# Side-chain replacements in an antibody Fv against an RCK C-terminal domain

The target was an RCK C-terminal domain-containing protein from Eubacterium ventriosum, possibly just one domain of it.

Target sequence: MLSVSSYETSGRENLKEIQISKKHKWCNKKIQELNLPTNVLIALVKRGSENLIPDGSTTILENDIIVLYK

Starting antibody Fv: VH: QVQLVQSGAEVKKPGSSVKVSCKASGYDDDDFPISWVRQAPGQGLEYLGIIDTLIDVANYNEKFKGRVTITADKSTSTAYMELSSLRSEDTAVYYCARDDAGNYYDDGGMDVWGQGTMVTVSS VL: DVVMTQSPLSLPVTLGQPASISCRSSQSVLNSNGKTYLYWFQQRPGQSPRRLIYEVSKRDSGVPDRFSGSGSGTDFTLKISRVEAEDVGVYYCMQMLHYTATFGQGTKLEIK

Predicted complex (target, then binder):
Amino acid sequence: MLSVSSYETSGRENLKEIQISKKHKWCNKKIQELNLPTNVLIALVKRGSENLIPDGSTTILENDIIVLYK
Amino acid sequence: QVQLVQSGAEVKKPGSSVKVSCKASGYDDDDFPISWVRQAPGQGLEYLGIIDTLIDVANYNEKFKGRVTITADKSTSTAYMELSSLRSEDTAVYYCARDDAGNYYDDGGMDVWGQGTMVTVSS
Amino acid sequence: DVVMTQSPLSLPVTLGQPASISCRSSQSVLNSNGKTYLYWFQQRPGQSPRRLIYEVSKRDSGVPDRFSGSGSGTDFTLKISRVEAEDVGVYYCMQMLHYTATFGQGTKLEIK
Repeated sequence: MLSVSSYETSGRENLKEIQISKKHKWCNKKIQELNLPTNVLIALVKRGSENLIPDGSTTILENDIIVLYK
Repeated sequence: QVQLVQSGAEVKKPGSSVKVSCKASGYDDDDFPISWVRQAPGQGLEYLGIIDTLIDVANYNEKFKGRVTITADKSTSTAYMELSSLRSEDTAVYYCARDDAGNYYDDGGMDVWGQGTMVTVSS
Repeated sequence: DVVMTQSPLSLPVTLGQPASISCRSSQSVLNSNGKTYLYWFQQRPGQSPRRLIYEVSKRDSGVPDRFSGSGSGTDFTLKISRVEAEDVGVYYCMQMLHYTATFGQGTKLEIK
């Protein structure tokens, strides 16, 4: 499977990274709990040295970097 | 107490643009989305779009796509709505409202409204 | 787009009597997160809209308990158990699923 992060260098204007601080309102929420716009995708969760392919059951944690594709 | 204070009334000619501001005050520096809604004289409420600076997203009512631009300046706690190519039917009161579209506060959407900005488009 | 249809559009009511306003959505406004993004607003003459109800039935702070919301699926109702003079105005339902809000046409409540 091709990951979004491995192929998106040429399309950087469609990617946005969100740093999750302790006070960020996504902190400790599952992705399925969010009411995202239909044209926005959480493509990747960078957690420490790992890149996670998220799904609705994935909990967003402090210090995550969330990669949005819009 | 959170308040949204909007810029003053505008009189515009057809074909021009208007930019309405919405400043949040009395807020503890939490980001929250701002929605924009208009109401033509004697008419109902019509959604224009939203800006969510927490995820850097603006979303628009398709009816206004290409004419409306919604932005925000976090440093001044101010959101802006710009409507271009104005026509007489754009005459309306324009409201901003605090929103929880992303489900951040569990309080739901449009709980605090600005006082409204009358925009009159006439030749 | 989700179309919100209110009835009646005009609602004359005798003081002290109940009032009921219907709102129907063209499709479900239930999000996969389990929340139903259905709201009611009051707009008194000359004022900005004021939210009364969120998530179908949750009353905002400061909203009198004579206001209640109910419903499920695509059918929703705002009830005022005993109408008071200060309740005059236009009432709107709204849905806000996925950052895309739509309003009902409004129901004008008047004292007859």

The site on the target consisted mostly of loop residues: His24 to Trp26, Leu34 to Val40, and Lys70. It also included helical Gln32 and Glu33, and strand residues Lys16, Ile18 and Leu68.

Antibody residues are marked HC (heavy chain) or LC (light chain), and unmarked residues belong to the target. Numbering is sequential along each chain. All structures and outcomes here were computed, and none was checked by experiment.

## Mutant 1

Tryptophan in place of HC Gly102 (CDR-H3), tyrosine in place of LC Asn31 (CDR-L1) and histidine in place of LC Met96 (CDR-L3) were together predicted to weaken binding.

The original residues surrounded Asn35: HC Gly102 grazed it, while LC Asn31 and the LC Met96 backbone hydrogen-bonded to it. Bulky rings may have crowded this spot, but the mutant had no reliable pose to confirm that.

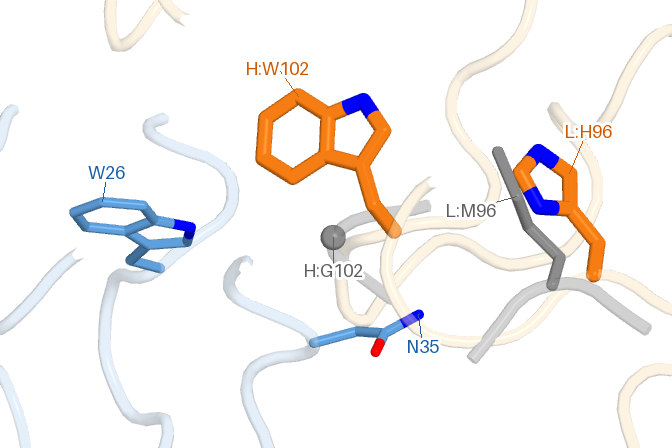
The HC Trp102 and LC His96 replacements near target Trp26 and Asn35, with old side chains gray, new ones orange and target residues blue. Only one of the repeated predictions is pictured each time, with dashes for its possible hydrogen bonds; only those that persist from model to model count as bonds in the text.

## Mutant 2

Glutamate in place of HC Leu54 (CDR-H2) left predicted binding about the same. The leucine had only brushed Ile18, His24 and Lys25, and the glutamate was similarly loose against Ile18 and His24. There was probably little packing to lose, and the new charge found no partner.

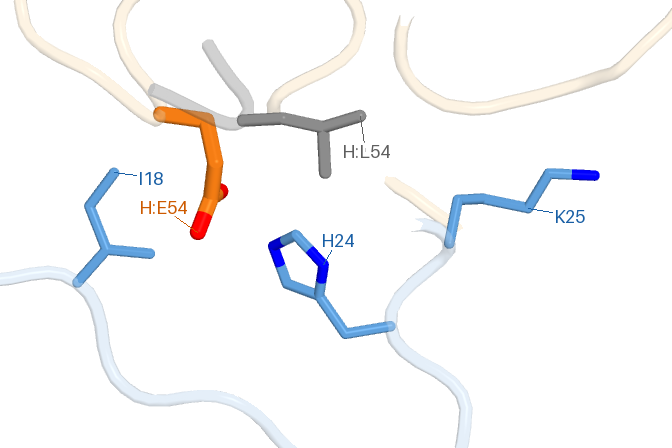
Glutamate in place of HC Leu54, beside target Ile18, His24 and Lys25.

## Mutant 3

This mutant had tryptophan in place of HC Ile55 (CDR-H2), plus leucine in place of LC His98 and glutamine in place of LC Tyr99 (both CDR-L3). It was predicted to bind more weakly than the starting design.

HC Ile55 had rested against hydrophobic Trp26 and Leu68, LC His98 had hydrogen-bonded to Asn35 and the Leu36 backbone, and LC Tyr99 had covered Asn35 through Pro37. Tryptophan may have been too large, and a leucine side chain cannot hydrogen-bond. Without a dependable pose, the cause remained open.

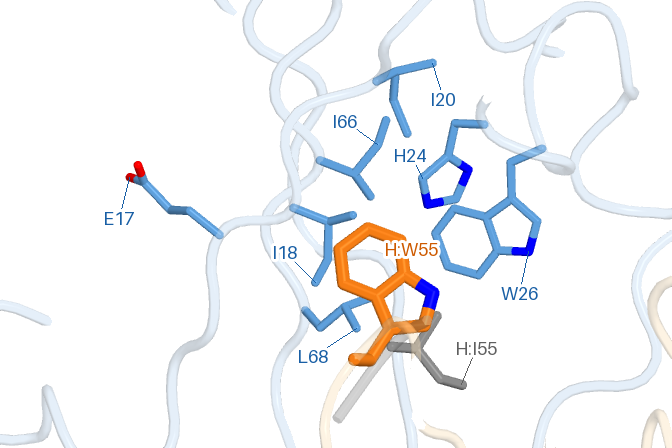
Tryptophan in place of HC Ile55, overlaid on the earlier pose near target Ile18, Trp26 and Leu68.

## Mutant 4

Glutamate in place of HC Leu54 returned, now with tyrosine in place of HC Asn103 and aspartate in place of HC Tyr104 (both CDR-H3). Predicted binding was essentially unchanged.

HC Glu54 settled against His24 and Lys25, HC Asp104 traded packing on Lys25 and Trp26 for a salt bridge with Lys29, and HC Asp52 paired with Lys25. However, hydrogen bonds from HC Asn103 to the Glu33 backbone and from HC Ala101 to Asn35 disappeared. The gains and losses may have cancelled.

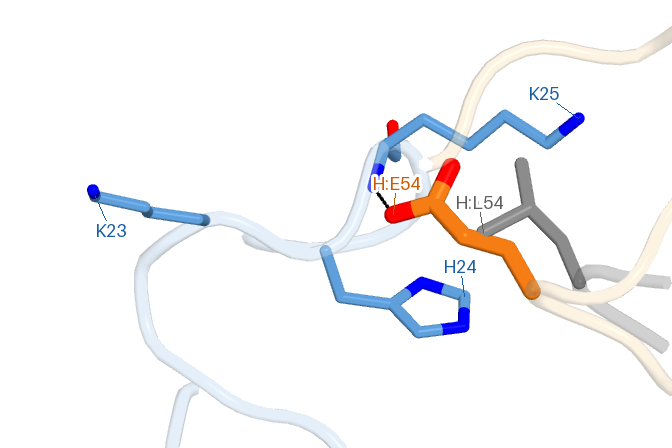
Glutamate in place of HC Leu54, with target Lys23, His24 and Lys25.

## Mutant 5

Aspartate in place of HC Asn103 made no clear difference to predicted binding, so the starting design remained the best design so far.

Aspartate lacks the amide that lets asparagine donate a hydrogen bond, and the link to the Glu33 backbone vanished. HC Ala101 and HC Tyr104 also lost contacts. Possibly in compensation, Lys25 gained a salt bridge with HC Asp52 and packing from HC Leu54.

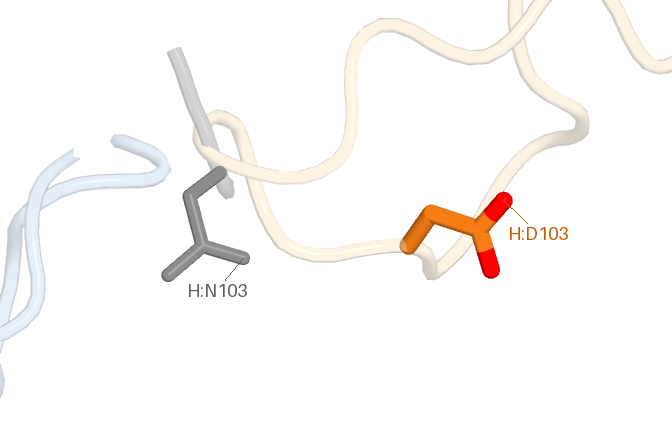
Aspartate in place of HC Asn103, with the old binder overlaid on the new pose and no target residue close enough to draw.

## Mutant 6

Isoleucine in place of HC Asp52 (CDR-H2) was predicted to strengthen binding, and this became the best design so far.

The aspartate had made no lasting contact, whereas the isoleucine packed against Pro37, whose nonpolar ring suits an aliphatic neighbor. The pose shifted, bringing HC Leu54 onto Lys25 and Trp26. This packing apparently outweighed the loss of polar links from HC Asp56 to Lys70 and from HC Ala101 to Asn35.

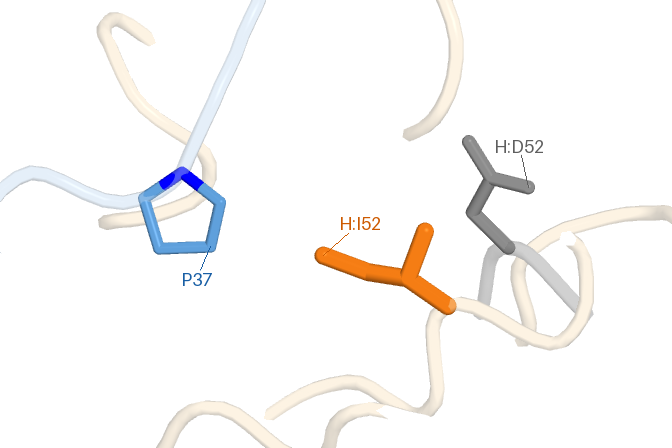
Isoleucine in place of HC Asp52, next to target Pro37.

## Mutant 7

Threonine in place of HC Asp28 (CDR-H1), phenylalanine in place of HC Leu54 and glycine in place of HC Tyr104 gave a large predicted gain. All were carried forward alongside HC Ile52.

Like the leucine, HC Phe54 lay against His24, Lys25 and Trp26, but its backbone also hydrogen-bonded to His24. An aromatic ring plausibly fitted those rings and the lysine's hydrocarbon stem better. HC Gly104 gave up the tyrosine's contact with Lys25, and neither residue at HC position 28 engaged the target. Because the replacements came together, none could be credited alone.

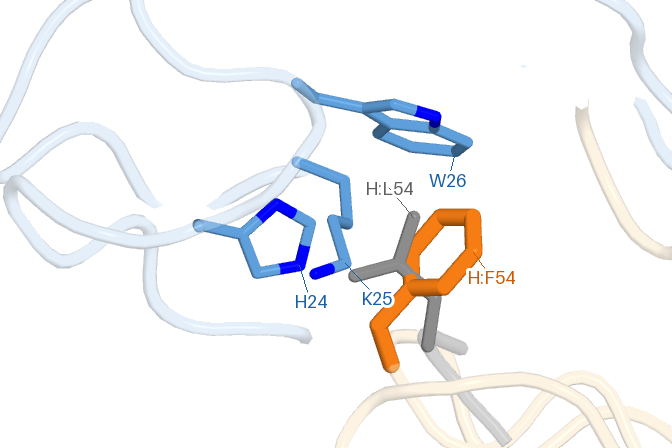
Phenylalanine in place of HC Leu54, beside target His24, Lys25 and Trp26.

## Mutant 8

With leucine in place of HC Phe54, serine in place of LC Tyr37 (CDR-L1) and aspartate in place of LC His98, predicted binding was weaker than for mutant 7.

HC Leu54 lacked the Lys25 packing and the hydrogen bond to His24, and the short serine no longer reached Asn35. LC Asp98 hydrogen-bonded to Thr38 instead of Asn35 and Leu36, while LC Asn33 let go of Glu33. A looser hold around Asn35 may have contributed, despite a new bond from LC Tyr99 to its backbone.

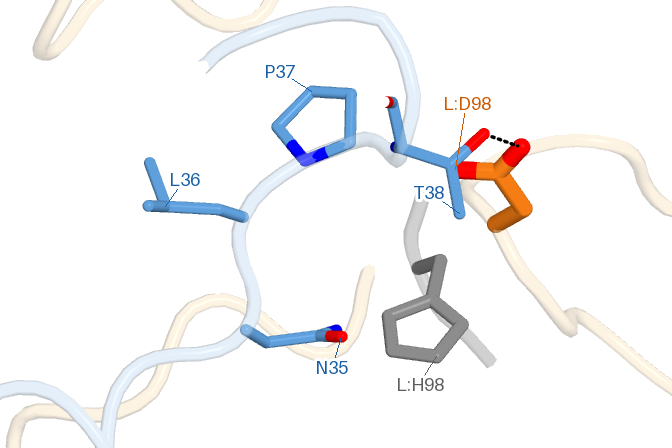
Aspartate in place of LC His98, with target Asn35 through Thr38.

## Mutant 9

Tyrosine in place of HC Asn59 (CDR-H2), serine in place of LC Asn33 (CDR-L1) and threonine in place of LC Tyr37 were strongly disfavored by the calculation.

HC Asn59 had only skimmed Pro37 and Asn39, but LC Asn33 had hydrogen-bonded to the Glu33 backbone and LC Tyr37 had leaned on Asn35. The shorter LC side chains may have fallen short of those partners, although the mutant could not be placed with confidence.

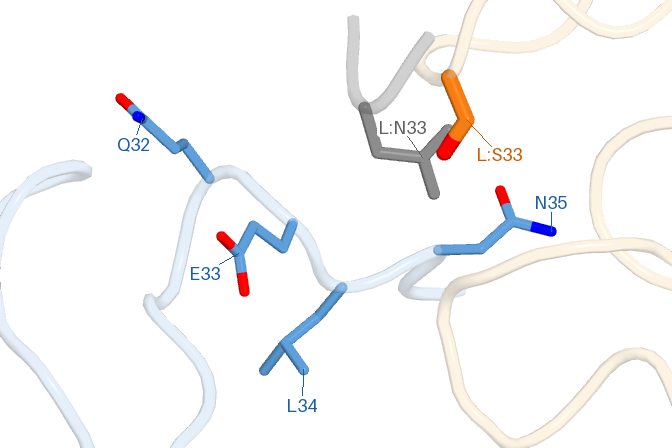
Serine in place of LC Asn33, near target Gln32 through Asn35.

## Mutant 10

Next came aspartate in place of HC Ile55, glutamine in place of HC Val57 (CDR-H2) and histidine in place of LC Asn33. The mutant was predicted to bind far more weakly.

In the best design so far, HC Ile55 sat among Ile18, Trp26 and Leu68, HC Val57 lay against Lys70, and LC Asn33 held Glu33. Burying a charge in a hydrophobic patch is costly, which made the aspartate a suspect. No trustworthy pose emerged to test that idea.

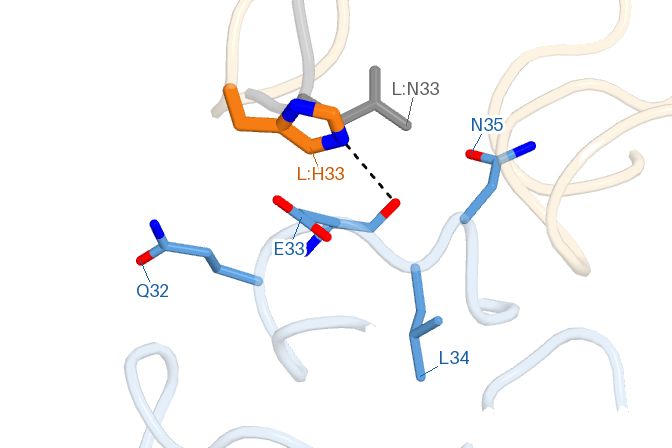
Histidine in place of LC Asn33, near target Gln32 through Asn35.

## Mutant 11

Aspartate in place of HC Ile52, leucine in place of HC Phe54 and alanine in place of LC Asp60 (CDR-L2) produced a large predicted loss.

HC Asp52 exchanged the Pro37 packing for a salt bridge with Lys25, while HC Asp29 lost its own bridge to that lysine. HC Leu54 kept the hydrogen bond to His24 but no longer packed against Trp26, and HC Ile55 came away from Leu68. LC position 60 had no stable contact either way, so poorer CDR-H2 packing seemed the likeliest cause.

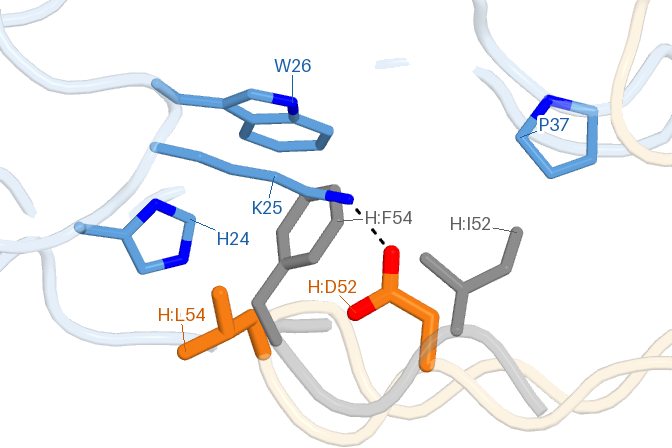
Leucine in place of HC Phe54 and aspartate in place of HC Ile52, with target His24, Lys25, Trp26 and Pro37.

## Mutant 12

Asparagine in place of LC Tyr99 was predicted to weaken binding. The tyrosine had covered Asn35 and Pro37, whereas the asparagine packed only against Pro37. It added a hydrogen bond to the Asn35 backbone, and LC Met96 also bonded to Asn35, but these apparently did not make up for the ring's broad surface.

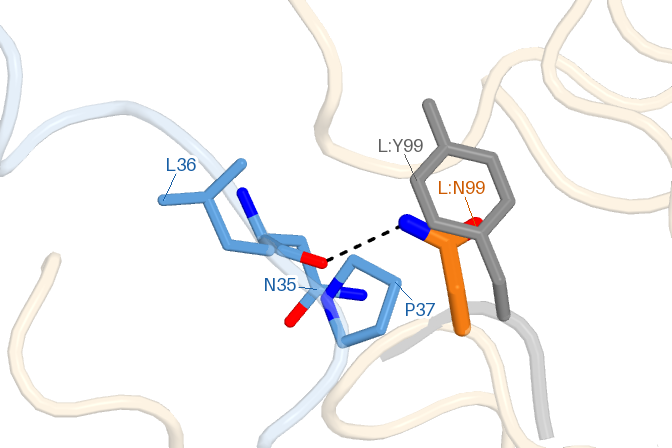
Asparagine in place of LC Tyr99, beside target Asn35, Leu36 and Pro37.

## Mutant 13

With asparagine in place of HC Asp31 (CDR-H1), predicted binding stayed about level, and mutant 7 was retained. Both side chains merely grazed Lys25, suggesting that the negative charge contributed little at this edge of the interface.

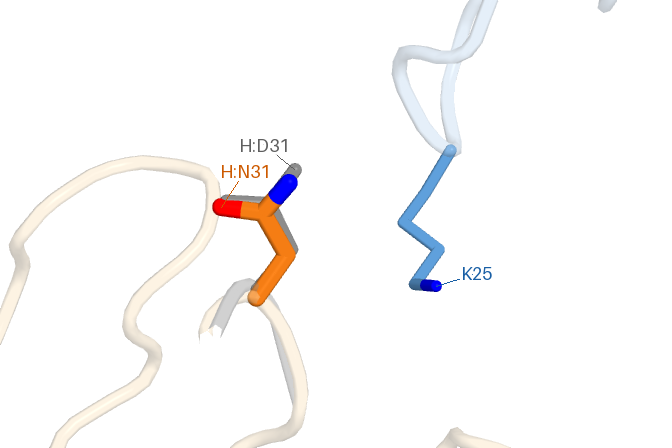
Asparagine in place of HC Asp31, near target Lys25.

## Mutant 14

Valine in place of HC Ile52 was disfavored by the calculation. Smaller by one carbon, valine made only glancing contact with Pro37. HC Ile55 picked up packing against that proline and HC Val57 against Val40, but neither seemed to substitute for the isoleucine's reach.

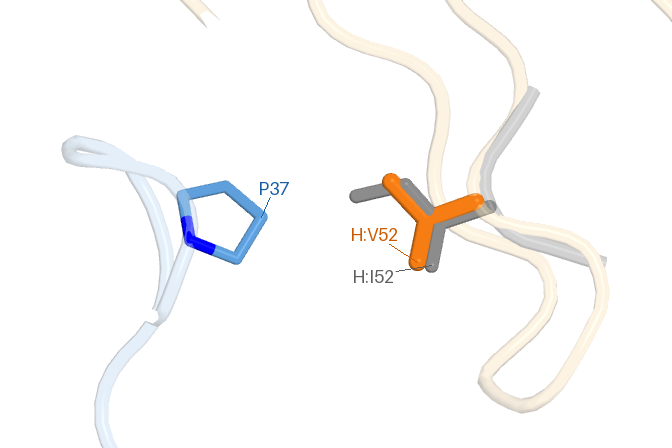
Valine in place of HC Ile52, next to target Pro37.

## Mutant 15

Serine in place of HC Ile55 made predicted binding far weaker. The isoleucine had spanned Ile18, Trp26 and Leu68, and a small polar side chain probably left that hydrophobic patch uncovered. The mutant had no convincing pose, but here the predicted loss could be traced to a single replacement.

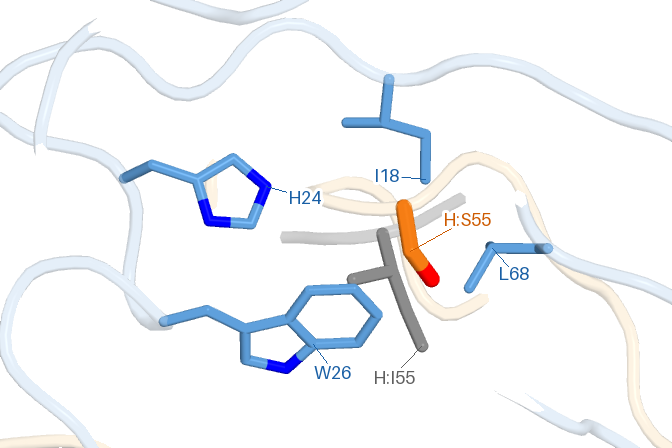
Serine in place of HC Ile55, with target Ile18, His24, Trp26 and Leu68.

## Mutant 16

Tyrosine in place of HC Ile52, arginine in place of HC Phe54 and phenylalanine in place of HC Tyr105 (CDR-H3) were predicted to weaken binding greatly.

HC Ile52 had met Pro37, HC Phe54 had covered His24 through Trp26, and HC Tyr105 had rested on Lys25. Tyrosine may have crowded the proline, or arginine may have been repelled by Lys25. The mutant's placement was too uncertain to tell.

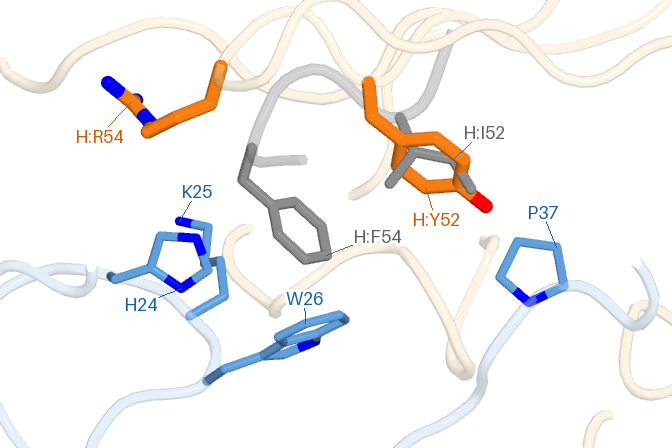
Arginine in place of HC Phe54 and tyrosine in place of HC Ile52, overlaid on the earlier pose with target His24, Lys25, Trp26 and Pro37.

## The final design and what the predictions favored

Mutant 7 was the best design overall, carrying HC Thr28, HC Ile52, HC Phe54 and HC Gly104. It was predicted to bind far more tightly than the starting design, with moderate confidence in the modelled interface.

Final sequence: VH: QVQLVQSGAEVKKPGSSVKVSCKASGYTDDDFPISWVRQAPGQGLEYLGIIITFIDVANYNEKFKGRVTITADKSTSTAYMELSSLRSEDTAVYYCARDDAGNGYDDGGMDVWGQGTMVTVSS VL: DVVMTQSPLSLPVTLGQPASISCRSSQSVLNSNGKTYLYWFQQRPGQSPRRLIYEVSKRDSGVPDRFSGSGSGTDFTLKISRVEAEDVGVYYCMQMLHYTATFGQGTKLEIK

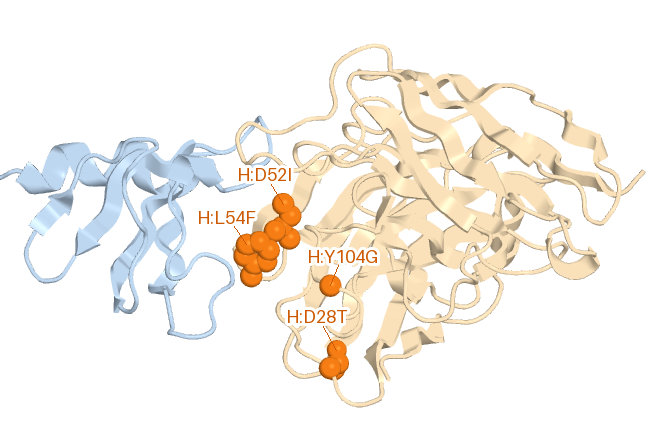
The whole final complex, with the target pale blue, the binder pale orange and side chains that differ from the start as orange spheres.

Above all, the predictions favored a well-fitted hydrophobic CDR-H2. Single replacements supported isoleucine at HC position 55, against Ile18, Trp26 and Leu68, and at HC position 52, against Pro37. Phenylalanine at HC position 54 appeared to suit His24 through Trp26, although it was only tested in combination.

Around Glu33 to Thr38, they favored keeping the hydrogen-bonding side chains of LC Asn31, LC Asn33 and LC His98 and the rings of LC Tyr37 and LC Tyr99. Of these, only LC Tyr99 was tested alone. The final model also paired HC Asp29 with Lys25 and HC Asp56 with Lys16.

The calculations argued against shrinking the CDR-H2 isoleucines or making them polar, and combinations that put large rings there also fared poorly. On this target, a new salt bridge or hydrogen bond gave no predicted gain when it came at the cost of close packing.